Biochemist: The target is histone acetyltransferase HPA2 from Vibrio ishigakensis: MSIISKVRIATLSDAETLLPLWLDLYRFHIAELGGKLNRAEIETQLNNYLSHPECLHLLAERNGEVVGFVAGELSRFSSPLKPSSYIGSIDHWYVSKDARELGVGRALLQKIELAFGGLGAQKVQVEVWDFNKKALKYYQKQGYRAHIQVLEKTL

The starting minibinder is: SDDEADKLVKMIRPLRKAFRAASKAYRKLYKAEKKAAESGGSADDSLREAFAKAEAEFKAANKEWIQRLQAYLDKADDDDDDDDDDDDDD

Modelled complex:
């Protein structure tokens, strides 16, 4: 029952199925931040995540329907004080409205963290828009802590 | 497991190399097609063949890498069996 959601790696063959969810994610952000939906640019970003080897795109299926996704990147971090290491970055994380509160989001997060770890990442990071307090609290419950803040001022 | 993770990490560098080769071949073809179209022609077939070969090599390597990564992710689900509570799950 609770394992209806299956998480797998997405490929370019999933692009048409994923695009509506990518558009819904951007609509959510536009509703809070303003701006216009640029479908062509969103489609380009989706295809890049599905095709670039430094990128990782997972999707969750429930009863054969894609109901959520997570996308991120593996990057190298170097410092004069530390050996170089890989860092995982979660760039997008979305669950459709009809599939929320079913553990889909947790399953996606756990799997991309596992993938980053298996690929040698020592840390995982995520950027959360300040308005999205719900996502921030969820990440904090999963052990994420604030690491850097980006402040802005309108001129 | 550590063995599967080691295999995955060892595949990253060759996979990135194959991706860069395909990307480079595509850019060469794209530029040649744009220039040729200005005079109503098309790019040399050798550029199309080079891209097709590089793309096929990348796609094959990427498919294997995805299969191994997926198997790695799937195995983590199977590692939650209790040693002391043998169930007849098999």

Structural biologist: All structures and outcomes here are computed by a model, and none has been checked by experiment.

Biochemist: What happens with L69→E?

Structural biologist: L69, on the binder's second helix, rests against target I9. The candidate is far inferior by the score, and the model cannot place it with confidence. Glutamate probably puts a charge where the target offers a hydrophobic surface, with nothing to repay the loss of water. The starting design remains the incumbent.

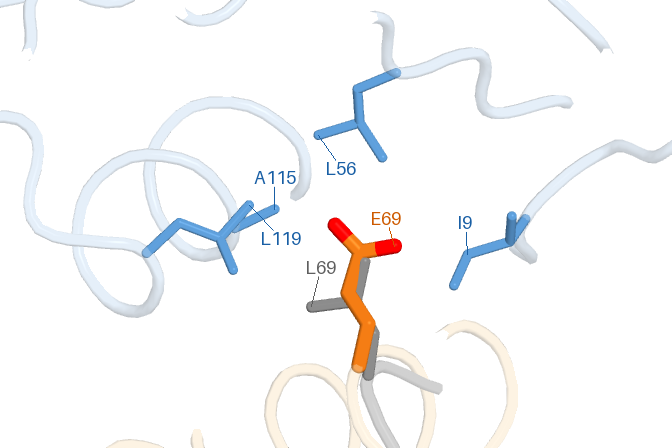
L69→E laid onto the earlier pose near target I9, L56, A115 and L119, with the old side chain gray, the new one orange and target residues blue. Each close-up shows one of several predicted models, with close polar atoms joined by dashes; the text goes by what most predictions agree on, which may be fewer bonds.

Biochemist: And D74→Q, further along that helix?

Structural biologist: D74 only grazes target K111. The substitution is computed to be unfavorable and is dropped. No reliable pose emerges. Losing a negative charge near the lysine might matter, but so faint a contact hardly explains the result.

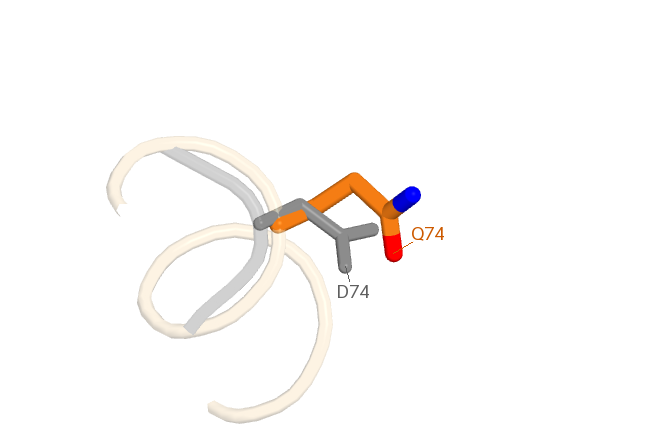
D74→Q, with no target residue near enough to draw.

Biochemist: What about A5→Q, on the first helix?

Structural biologist: A5 lies against target G118. The score is essentially unchanged, so alanine stays. Glutamine keeps that contact and adds a hydrogen bond to the backbone of target G117, which may be worth little more than the bonds to water it replaces.

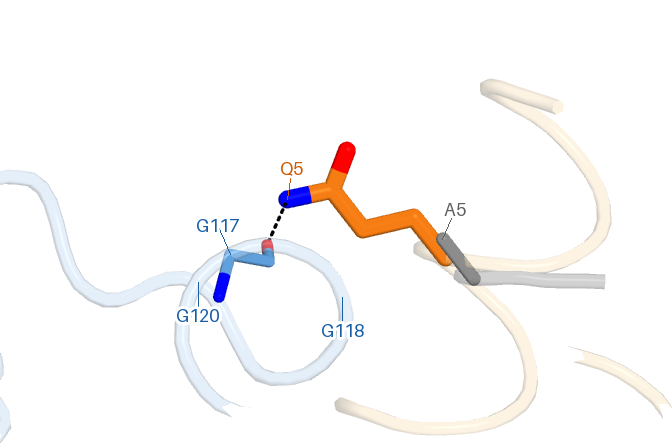
A5→Q beside target G117, G118 and G120.

Biochemist: How does D3→E/W65→Y fare?

Structural biologist: D3, on the first helix, makes no lasting contact with the target, while W65, on the second, leans on target L119. The modelled interface improves, and this becomes the incumbent. E3 stays clear of the target, Y65 still meets L119, and binder L73 gains packing against target K111. A smaller ring may let the helix settle better, though this candidate alone cannot separate the two substitutions.

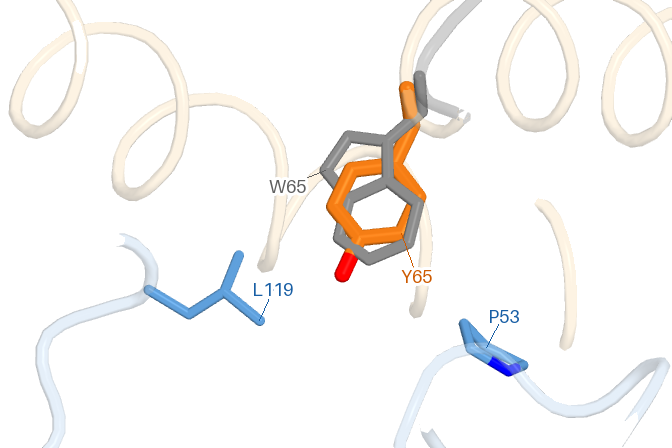
W65→Y with target P53 and L119.

Biochemist: What does I66→L do?

Structural biologist: I66, on the second helix, sits against target I9. The candidate scores about level with the incumbent, and isoleucine is retained. Leucine only brushes target I9 and T11, so close packing here seems dispensable, at least between similar hydrophobic residues.

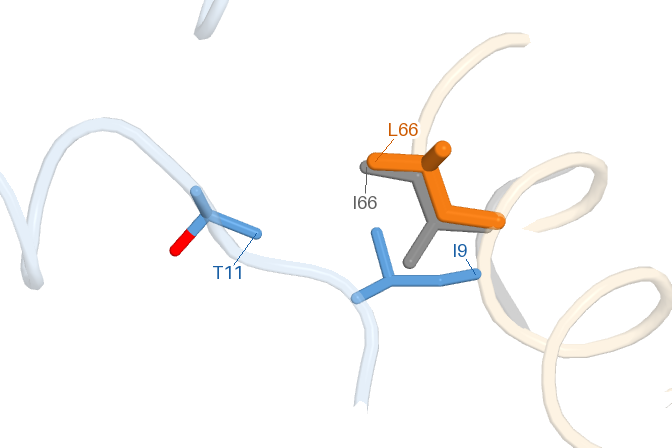
I66→L near target I9 and T11.

Biochemist: What comes of F58→L/L69→F?

Structural biologist: Both are on the second helix, where F58 touches target P53 and L69 touches target I9 and A115. This candidate is expected to be a weaker binder and is set aside. L58 loses steady contact, while F69 reaches target I9, L56, A115 and L119. Binder R16 gains a salt bridge to target E54 but loses its packing on P53 and its hydrogen bond to the L74 backbone, and binder I12 leaves target L119. The bulkier F69 might displace the first helix, or the lost ring at 58 might be responsible.

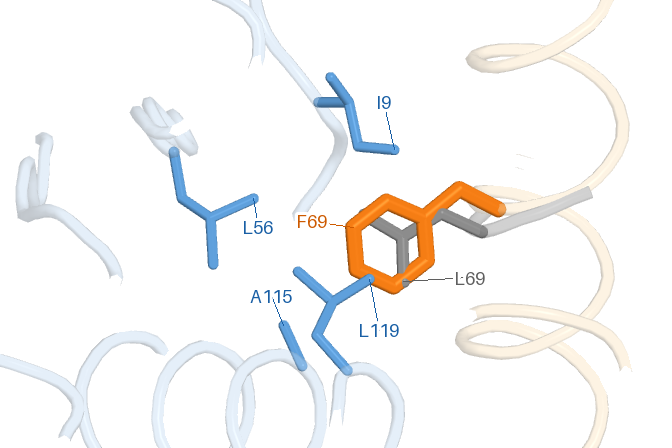
L69→F among target I9, L56, A115 and L119.

Biochemist: And F58→Y by itself?

Structural biologist: Again the starting point is a ring against target P53. The model finds no real difference, and F58 stays. Tyrosine trades that packing for a hydrogen bond to the backbone of target S51, apparently an even exchange.

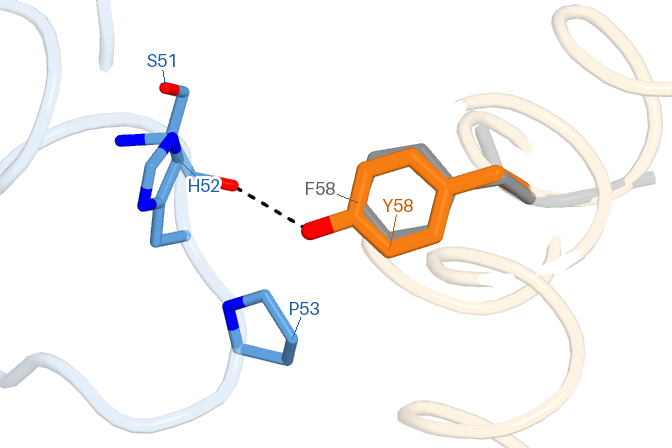
F58→Y near target S51, H52 and P53.

Biochemist: How about V9→A?

Structural biologist: Binder V9, on the first helix, nestles against target L119. The substitution is computed to be neutral and is not kept. Alanine just skims target G118 and L119, suggesting that valine's packing contributes little.

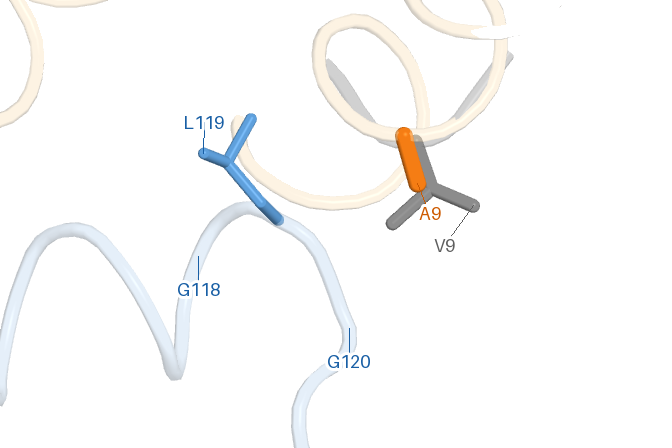
V9→A beside target G118, L119 and G120.

Biochemist: What if we take Y65→W, leaving E3 in place?

Structural biologist: Y65 rests on target L119. With tryptophan back, the design is less likely to bind, by the model, so Y65 stays. W65 also meets L119, but binder L73 loses its packing on target K111. This isolates position 65 and points to tyrosine as the source of the earlier gain, perhaps through how the helix is seated.

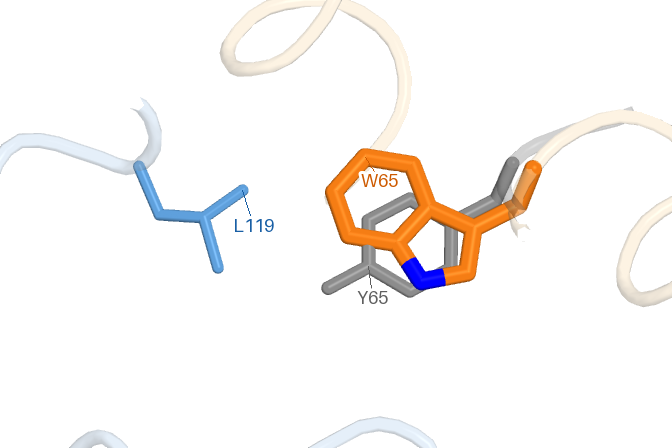
Y65→W against target L119.

Biochemist: What is the effect of A5→N?

Structural biologist: A5 is still in contact with target G118. The modelled interface is about as good as before, and the incumbent stands. Asparagine makes only a glancing contact with G118. Taken with the glutamine result, this suggests a tolerant position at the edge of the site.

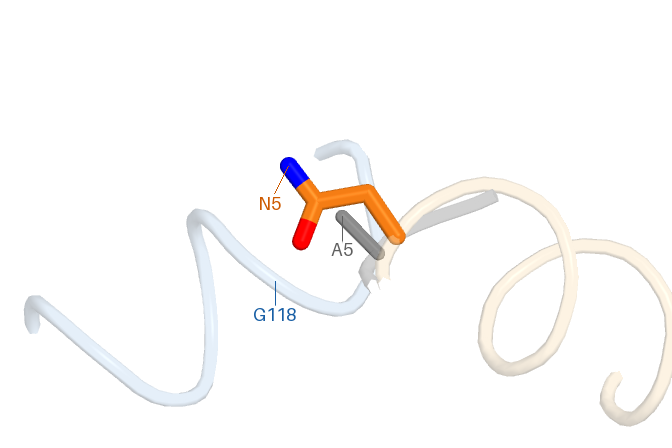
A5→N near target G118.

Biochemist: And L73→E?

Structural biologist: L73, on the second helix, fits among target I9, K111, L114 and A115, and its backbone hydrogen-bonds to K111. The modelled interface deteriorates sharply, so leucine stays. No trustworthy pose remains. Despite the nearby lysine, the surroundings are largely hydrophobic, and burying a carboxylate there is probably too costly.

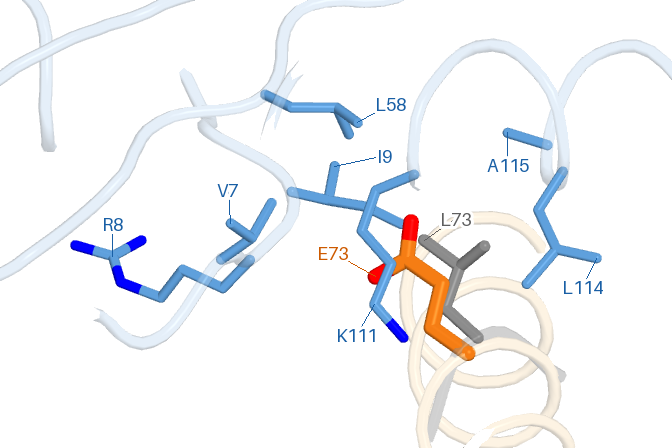
L73→E laid onto the earlier pose among target V7, R8, I9, L58, K111, L114 and A115.

Biochemist: What does the model make of L8→N?

Structural biologist: Binder L8, on the first helix, lies over target G118. The candidate is superior by the score and takes over as incumbent. N8 hydrogen-bonds to the G118 backbone, and the pose shifts. Binder R16 exchanges packing on target P53 for a hydrogen bond to its backbone and a salt bridge with E54. Binder R20 now meets P53, while binder A5 loses its packing on G118 and binder L15 on P53. Glycine leaves its backbone accessible, which plausibly suits a short amide, although the repositioning may supply part of the gain.

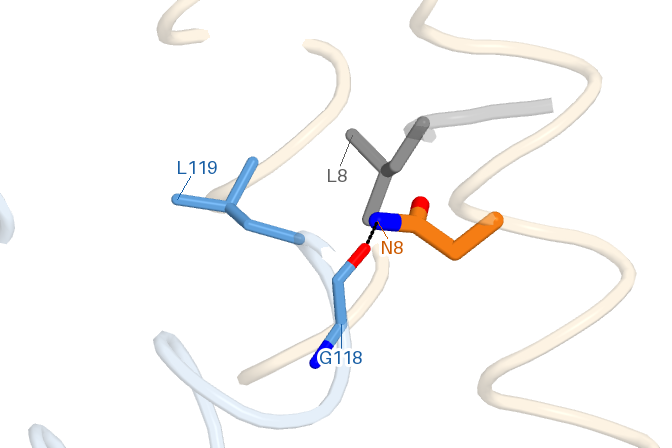
L8→N with target G118 and L119.

Biochemist: How does A5→I/F58→H compare?

Structural biologist: In the shifted pose, A5 only grazes target G117 and G118, and F58 sits against target L12 and S51. The pair is computed to be unfavorable and is not adopted. I5 brushes G117 and H58 brushes S51. Binder Y26 loses its packing on target L12 and its hydrogen bond to N47. Binder S23 swaps a hydrogen bond to the S51 backbone for contact with P53, and binder L73 regains packing on K111. I suspect the smaller, more polar histidine, given the earlier tolerance at position 5, but neither substitution is isolated.

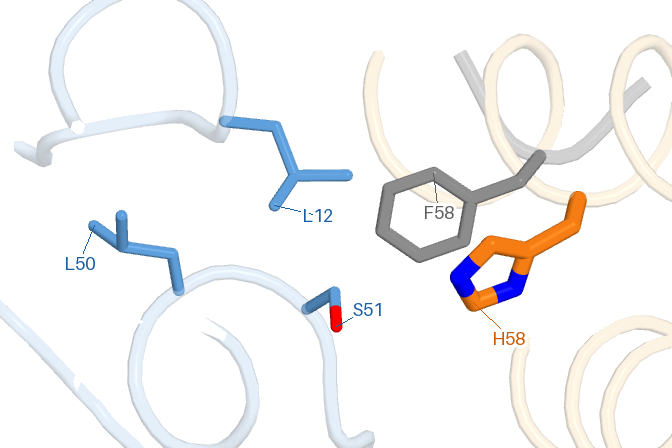
F58→H near target L12, L50 and S51.

Biochemist: What about Y30→F?

Structural biologist: Y30, on the first helix, leans on target N47. This candidate is expected to be a much weaker binder, so tyrosine is kept. F30 has no stable contact, and the pose moves. Binder I12 leaves target L119, R16 loses its hydrogen bond to the P53 backbone, and binder L15 replaces R20 against P53. The hydroxyl may suit this polar part of the target, but no hydrogen bond from it is evident, and the contacts do not fully explain so large a loss.

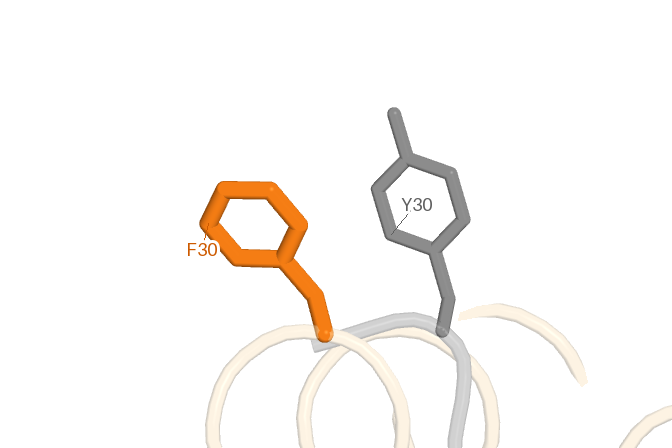
Y30→F, with the old binder laid onto the new pose and no target residue near enough to draw.

Biochemist: And F19→V?

Structural biologist: F19, on the first helix, covers target H52 and P53. With valine the design is more likely to bind, by the model, and it becomes the incumbent. V19 keeps only the P53 contact. Binder R16 gains packing on target L119, while binder R27 loses a hydrogen bond to target N48. A compact side chain may let the helix lie more comfortably against this loop.

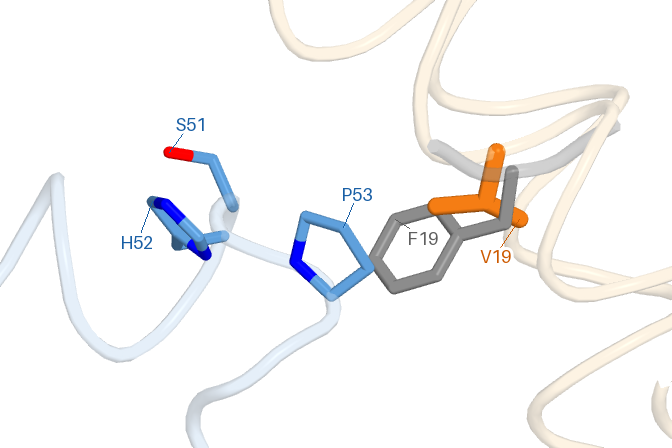
F19→V beside target S51, H52 and P53.

Biochemist: Which design is best overall?

Structural biologist: That one, carrying D3→E/L8→N/F19→V/W65→Y. It is far superior to the start by the score, and its predicted interface is confident. Its sequence is: SDEEADKNVKMIRPLRKAVRAASKAYRKLYKAEKKAAESGGSADDSLREAFAKAEAEFKAANKEYIQRLQAYLDKADDDDDDDDDDDDDD

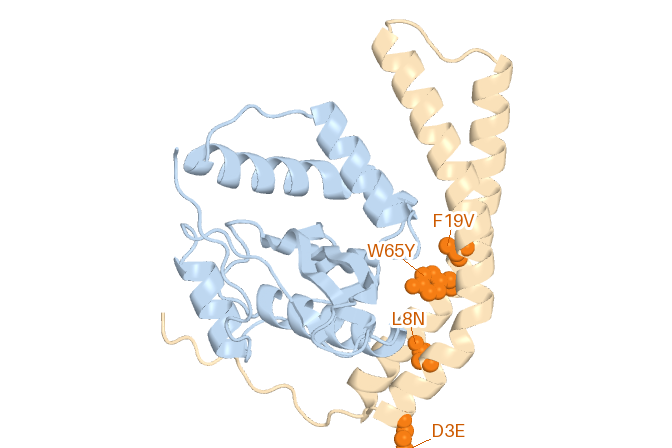
The final complex, with the target pale blue, the binder pale orange and side chains that differ from the start as orange spheres.

Biochemist: So what does this target want from a binder?

Structural biologist: The predictions favor a hydrophobic center on the second helix, with leucines at binder positions 69 and 73 covering target I9, L114, A115 and L119. Tyrosine is preferred to tryptophan at 65. Around this center, binder Q70 hydrogen-bonds to the target I9 backbone and binder D77 pairs with target K111, though neither is varied here.

On the first helix, the model favors asparagine at 8 for the target G118 backbone, a compact valine at 19 against target P53, and tyrosine at 30 by target T44 and N47. Binder R16 and R20 form salt bridges with target E54, and binder Y26 joins F58 against target L12 and S51. Positions 5, 9 and 66 tolerate the substitutions made there singly.

The predictions argue most strongly against glutamate at 69 or 73 and against removing the Y30 hydroxyl. They also favor keeping D74 over glutamine and, less certainly, phenylalanine or tyrosine at 58, since both candidates with a smaller residue there score lower but carry a second substitution.